Designing a minibinder against prefoldin subunit beta

An exposed beta strand poses a mixed chemical problem. Its backbone offers hydrogen bonds, while the side chains around it can be oily, polar or charged, and a partner must accommodate them all at once. At this site on archaeal prefoldin subunit beta, the strands carry a tyrosine and leucines, and the neighboring helices mix hydrophobic residues with acidic ones.

The target sequence is: MNEISPKLQNQIAQFQQLQQQLQTILSQKLQMEAQLREVENTLEELGKVTDDAPIYKNVGSLLIKATDKDSVVKEIEDDKETLEVRVKTLNRQEKQMRERYQSMQDQLQKALGGAGAPPGMN

The starting minibinder, 72 residues long, is: SDVTVRRAMRRRAETASEADIRSTLAALEEAGDDPKAIVIIVDGDGQRGRLTAKEDPEVFEELKAEFRRRLQ

Computed backbone of the complex, before any changes:
């Protein structure tokens, strides 16, 4: 029957690797967004409690009552800023990867005449 | 987030010294008895979890039991 050339086989393999890379970026982004949401929820709850509410945090193998709410809030706000930067970077990487994916999908559809293209090449 | 707290605290129960286990158990008892207390845990991967007596009473009891087992 019709055979796929070695060059075209390499292009299909590269496209499949690109799909895997995109899935990895999306998984990392979703994980980071979940961490950001947890940090935001914790800051919201800390903003609702009175200054005398006990706050416990883990330090090494110990669970320690913090003496300064503002210090705890600042630590979490710093984490939030770091996570926000990471999410922006992942969004940019995802956008770039989707553009590469679309470009290679178009190239493969032309080379294959629209038939025989692997699933998920629409 | 209670998955993060359970994992981090169980690892500590397995690896900490007896003195550290006594200290942590006392803190869990204090925090679990105070409806205003908030416990914030960061695991080894940097993920945060939150624990309060209002939202997570069963988690406090599980953790206290785990730490008590280590003391005998």
């Amino acid at each position: 029957m019709n055979e796929i050339s070695p060059k075209l086989q390499n292009q299909i393999a590269q496209f499949q690797q690109l799909q895997q890379q995109l899935q990895t970026i999306l998984s990392q982004k979703l994980q980071m967004e979940a961490q950001l949401r947890e940090v935001e929820n914790t800051l919201e709850e800390l903003g609702k409690v009175t200054d005398d509410a006990p706050i416990y945090k883990n330090v090494g193998s110990l669970l320690i009552k913090a003496t300064d709410k503002d210090s705890v809030v600042k630590e979490i706000e710093d984490d939030k800023e770091t996570l926000e930067v990471r999410v922006k970077t992942l969004n940019r990487q995802e956008k770039q990867m989707r553009e590469r994916y679309q470009s290679m999908q178009d190239q493969l559809q032309k080379a294959l005449g629209g038939a025989g293209a692997p699933p998920g090449m629409n | 987030s209670d998955v993060t707290v359970r994992r981090a605290m169980r690892r500590r129960a397995e690896t900490a010294s007896e003195a550290d286990i006594r200290s942590t158990l006392a803190a869990l008892e204090e925090a679990g008895d105070d409806p205003k207390a908030i416990v914030i845990i960061v695991d080894g991967d940097g993920q945060r979890g939150r624990l309060t007596a209002k939202e997570d009473p069963e988690v406090f009891e599980e953790l206290k039991a785990e730490f008590r087992r280590r003391l005998q």

Every structure and binding outcome here is a computational prediction rather than a measurement.

At the start, Ile38, Ile40 and Val42 in the binder's first strand use their backbones to hydrogen bond with target Pro54, Tyr56 and Asn58. The binder's second helix lies over target Tyr56, Ser61 and Leu63, and its second strand faces the target's helices. Each trial modifies the current lead, the best design so far, and only improvements carry forward.

With E30Q, the complex is predicted to form about as readily as before. Glutamate and glutamine at this second-helix position both hydrogen bond to target Tyr56, so the charge appears dispensable. The starting design remains the current lead.

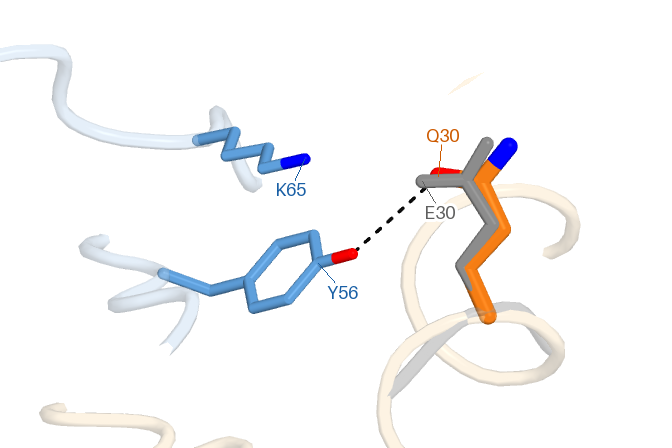
E30Q beside target Tyr56 and Lys65, with the old side chain in gray, the new one in orange and target residues in blue. Here and below, any dashes link polar atoms that lie close in one sampled model; the text goes by what most predictions agree on, which may be fewer bonds.

D20F/I38Y is predicted to be highly detrimental to binding. In the binder's second helix, Phe20 still touches target Ser61 and Leu62 but cannot make aspartate's hydrogen bond to the serine. Binder Tyr38 keeps the strand pairing and adds a hydrogen bond to target Glu45, while binder Ile40 loses contact with target Thr42. Either the missing bond or the added bulk could be responsible.

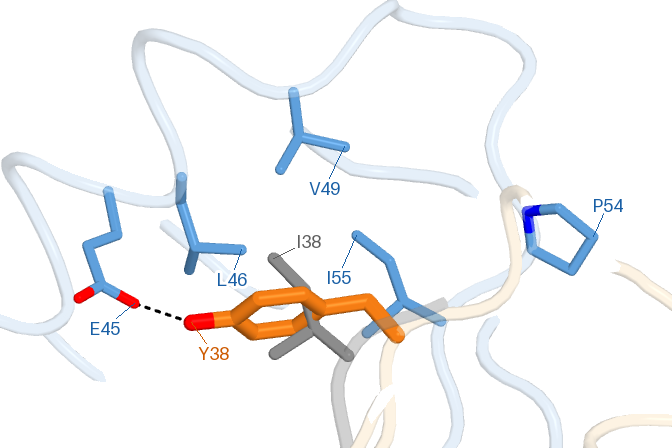
I38Y with target Glu45, Leu46, Val49, Pro54 and Ile55.

For R12L/A27L/A31V, predicted affinity worsens. Leu12, in the binder's first helix, lacks arginine's hydrogen bond to target Gly60. The enlarged binder residues 27 and 31 still meet target Tyr56, but hydrogen bonds from binder Thr24 to target Ser61 and from binder Ile40 to target Asn58 disappear. Extra bulk under the second helix may shift the binder.

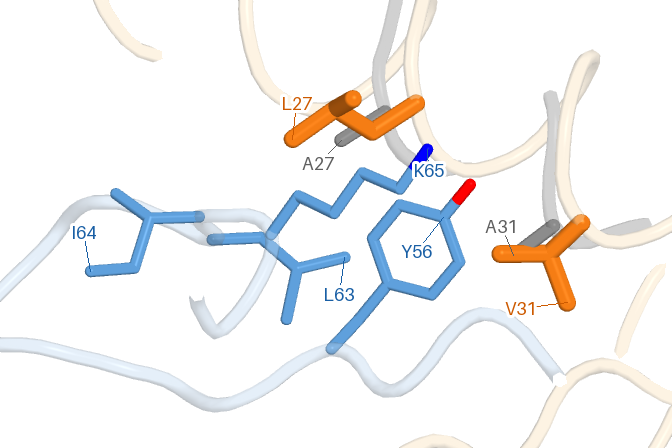
A27L and A31V with target Tyr56, Leu63, Ile64 and Lys65.

As for Q47R, the binder is expected to hold the target more tightly. In the second strand, Arg47 keeps glutamine's contact with target Gln35 and takes over a salt bridge to target Glu38 from binder Arg50. The backbone of binder Asp45 also gains a hydrogen bond to target Gln35. Position 47 may be the better place from which to reach that acid, and this variant becomes the current lead.

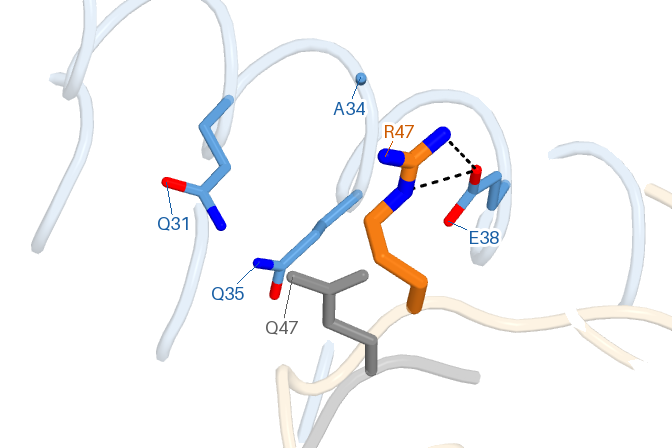
Q47R with target Gln31, Ala34, Gln35 and Glu38.

If the binder takes on R12S/A37Y/R47Y, the complex is predicted to form far less readily. The substitutions remove the arginines that bond to target Gly60 and Glu38, and put a ring where a loop alanine rests against target Pro54 and Tyr56. No reliable bound structure emerges, so the new contacts are unknown.

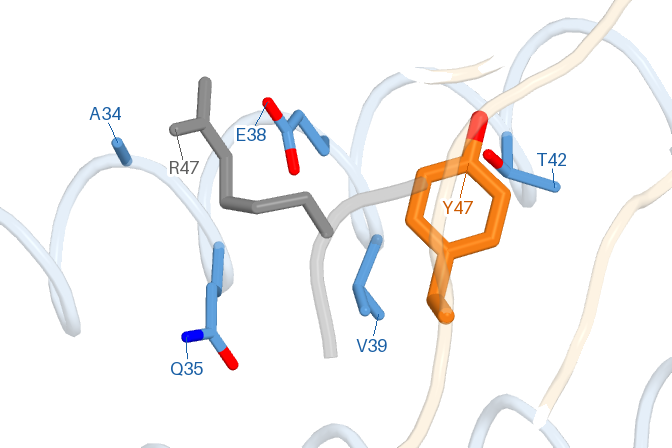
R47Y laid onto the earlier design's pose, near target Gln35, Glu38 and Thr42.

Applied to the current lead, D20V/V42T is predicted to harm binding. Binder Thr42 preserves the backbone hydrogen bond to target Asn58, but target Ser61 loses its bonds to binder residues 20 and 24. Both hydrophobic replacements for Asp20 have now accompanied a setback, suggesting that its polar tip matters, though neither is tested alone.

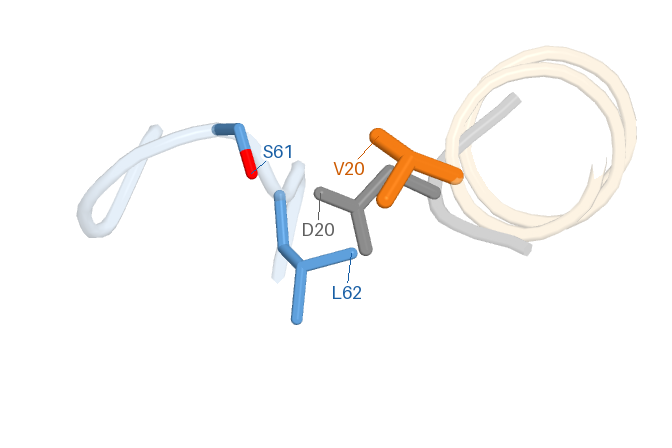
D20V with target Ser61 and Leu62.

With A31K, computed affinity falls sharply. Binder Ala31 sits against target Tyr56, and the lysine variant cannot be placed on the target with confidence. This lone substitution suggests that a long, charged side chain fits poorly where the helix meets the ring.

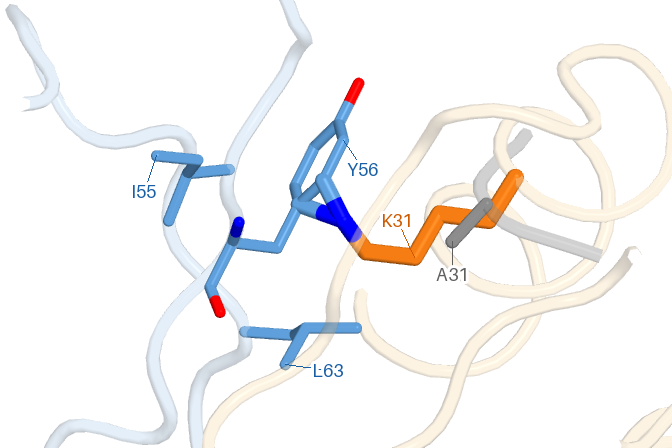
A31K with target Ile55, Tyr56 and Leu63.

The K36R/A37M/R48Y variant is expected to bind more loosely. Binder Arg36 gains a salt bridge to target Asp52, while binder Met37 loses alanine's contact with target Tyr56. In the second strand, Tyr48 trades a salt bridge to target Asp79 for a hydrogen bond and touches more of the target's helices. Added contacts evidently do not guarantee a better prediction.

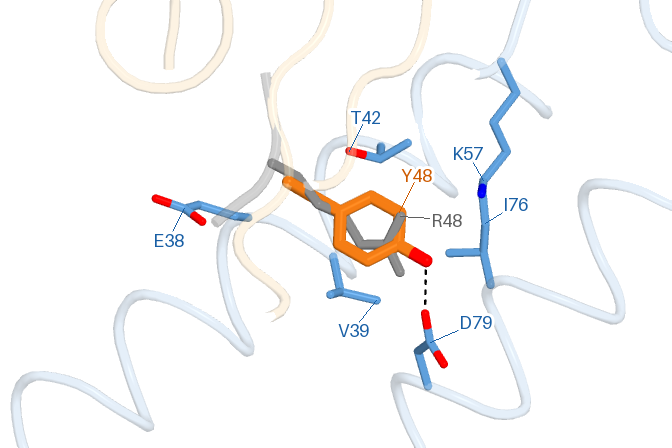
R48Y with target Glu38, Val39, Thr42, Ile76 and Asp79.

Given E30Q/A37P/R47T, the modelled complex forms far less readily, and its geometry is uncertain. Threonine cannot replace binder Arg47's salt bridge, and proline may distort the loop leading into the first strand. E30Q was neutral earlier, although in the current lead it also removes a salt bridge to target Lys65.

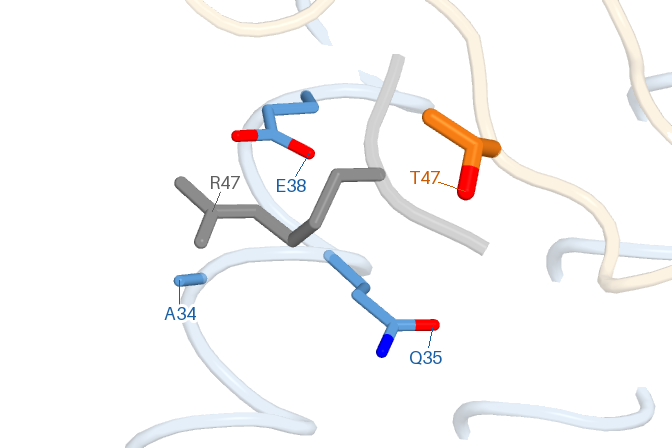
R47T laid onto the earlier design's pose, near target Ala34, Gln35 and Glu38.

On its own, R12L is predicted to be roughly neutral for binding, and it is not kept. Leucine still touches target Ser61, but the hydrogen bond to target Gly60 goes, as does the one between binder Ile40 and target Asn58. Those losses seem tolerable, which points toward A27L, A31V or both in the earlier R12L/A27L/A31V setback.

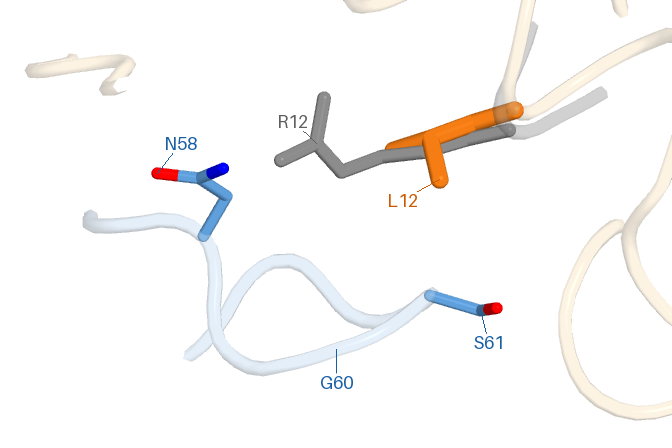
R12L with target Asn58, Gly60 and Ser61.

For R12Y/R48M, predicted affinity improves. Binder Tyr12 hydrogen bonds to target Asn58 and lies against target Gly60 and Ser61. Binder Met48 gives up the salt bridge to target Asp79, keeps contact with target Val39 and adds target Thr42 and Ile76. A flexible, nonpolar chain plausibly suits this patch between the helices, though either substitution could supply the gain. Both enter the current lead.

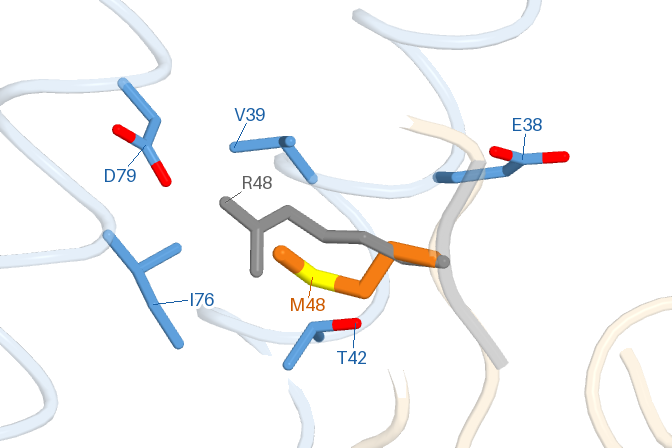
R48M with target Glu38, Val39, Thr42, Ile76 and Asp79.

With A27Q/D45Y/R50L, the binder is expected to hold on far more loosely. In the current lead, Ala27 nestles against target Tyr56 and Leu63, Asp45 bonds through its backbone to target Gln35, and Arg50 touches target Glu45. Crowding at binder position 27 is one possible cause, but there is no dependable structure to check.

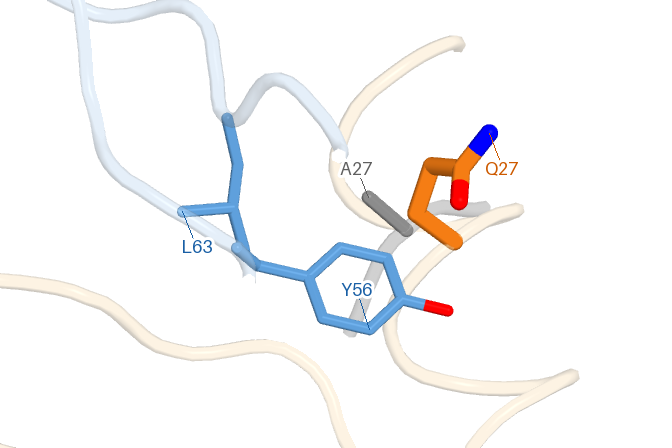
A27Q laid onto the earlier design's pose, near target Tyr56 and Leu63.

If the binder undergoes V39A/R47Y, its complex is predicted to form far less readily, with no clear binding arrangement. Alanine shortens the first-strand side chain that meets target Tyr56 and Leu63, and tyrosine removes the charge facing target Glu38. Every variant that replaces binder Arg47 has fared badly, though always with other substitutions alongside.

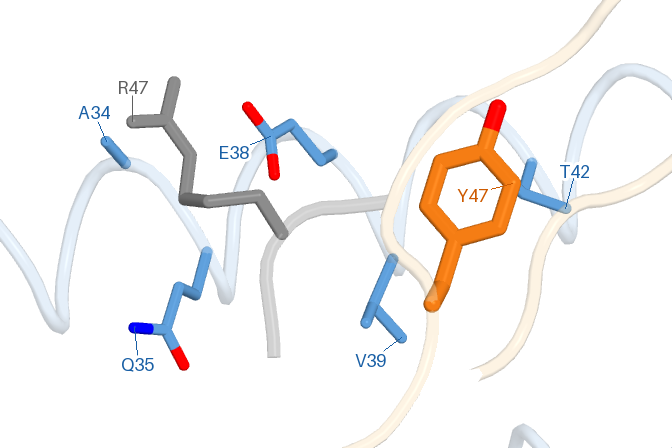
R47Y laid onto the earlier design's pose, near target Ala34, Gln35, Glu38, Val39 and Thr42.

I38L/R50T/F67Y is predicted to benefit binding. Binder Leu38 preserves the strand pairing and contact with target Leu46, while exchanging target Ile55 for Glu45 and Val49. Binder Thr50 meets target Thr42, where arginine touched Glu45, and binder Lys36 gains a salt bridge to target Asp52. Position 67, in the binder's third helix, makes no consistent target contact before or after. A closer fit along the target helix may explain the gain, and all three substitutions join the current lead.

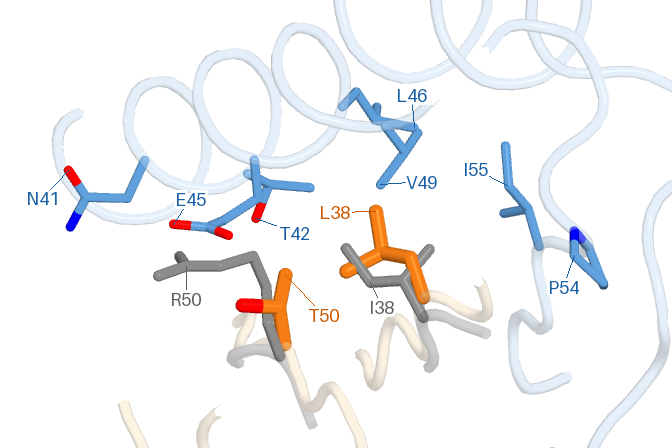
I38L and R50T with target Thr42, Glu45, Leu46, Val49 and Ile55.

With L28F/A31Y, computed affinity drops steeply. Binder Phe28 still meets target Leu63, and binder Tyr31 reaches target Lys65 as well as Tyr56, but binder Ala37 loses its contact with that tyrosine. These modest changes hardly explain so large a drop, though the two rings may keep the helix from seating well.

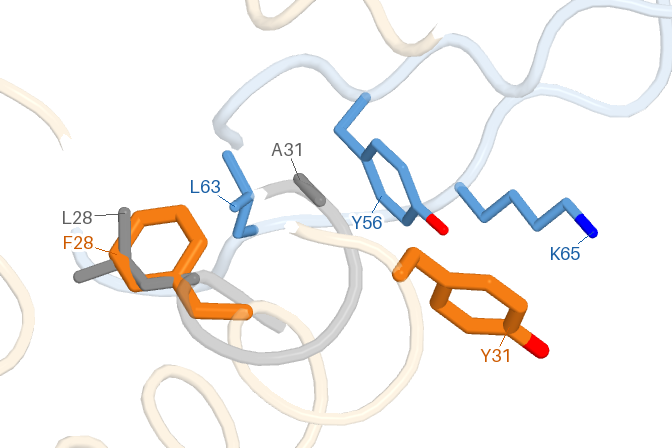
A31Y and L28F with target Tyr56, Leu63 and Lys65.

As for A37W/I40V, much looser binding is expected, and the variant has no trustworthy placement. Tryptophan may crowd the spot where binder Ala37 meets target Tyr56. Valine trims binder Ile40, which otherwise reaches target Thr42, Leu46 and Lys57. The two effects cannot be separated.

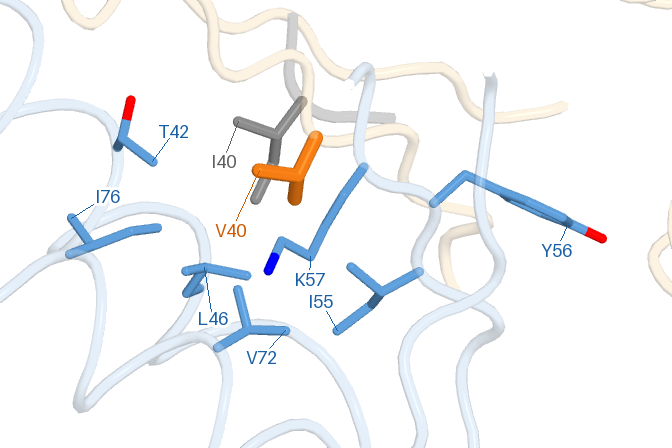
I40V with target Thr42, Leu46, Tyr56, Lys57 and their neighbors.

With K36E/A37R, the complex is predicted to form far less readily. Glutamate puts a negative charge where binder Lys36 pairs with target Asp52, and arginine replaces the small alanine beside target Tyr56. Repulsion and crowding are both plausible, but the bound structure is too uncertain to confirm either.

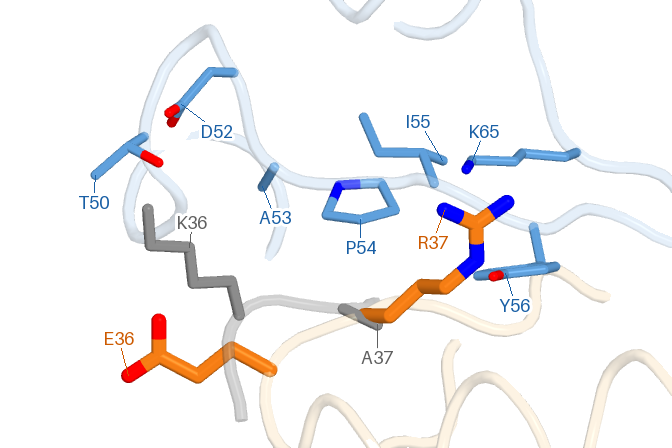
A37R and K36E laid onto the earlier design's pose, near target Asp52, Pro54, Tyr56 and Lys65.

The best design overall carries R12Y/I38L/Q47R/R48M/R50T/F67Y. It is predicted to bind far better than the starting design, with a confidently modelled interface.

Its sequence is: SDVTVRRAMRRYAETASEADIRSTLAALEEAGDDPKALVIIVDGDGRMGTLTAKEDPEVFEELKAEYRRRLQ

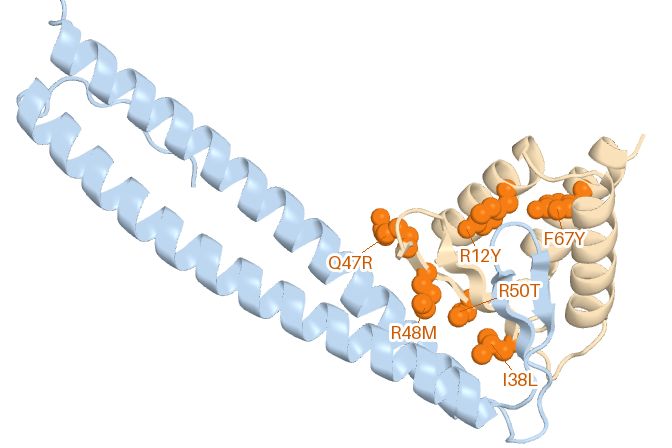
The whole final complex, with the target in pale blue, the binder in pale orange and side chains that differ from the start as orange spheres.

The predictions favor a binder whose backbone at positions 38, 40 and 42 bonds to the target's strand, supported by aliphatic side chains: leucine at 38, valine at 39 and isoleucine at 40. Facing the target's helices, they favor arginine at binder position 47 for target Glu38, the only gain traced to a single substitution. Methionine at 48, threonine at 50 and tyrosine at 12 each belong to a successful combination. Aspartate at 20 and threonine at 24 supply hydrogen bonds to target Ser61, and a positive residue at 36 complements target Asp52.

Around target Tyr56 and Leu63, the predictions favor alanine at binder positions 27, 31 and 37. Every variant that enlarges one of these fares worse, although only A31K is tested alone. They argue against adding bulk there and, with less certainty, against making position 20 hydrophobic or removing the positive charge at 47.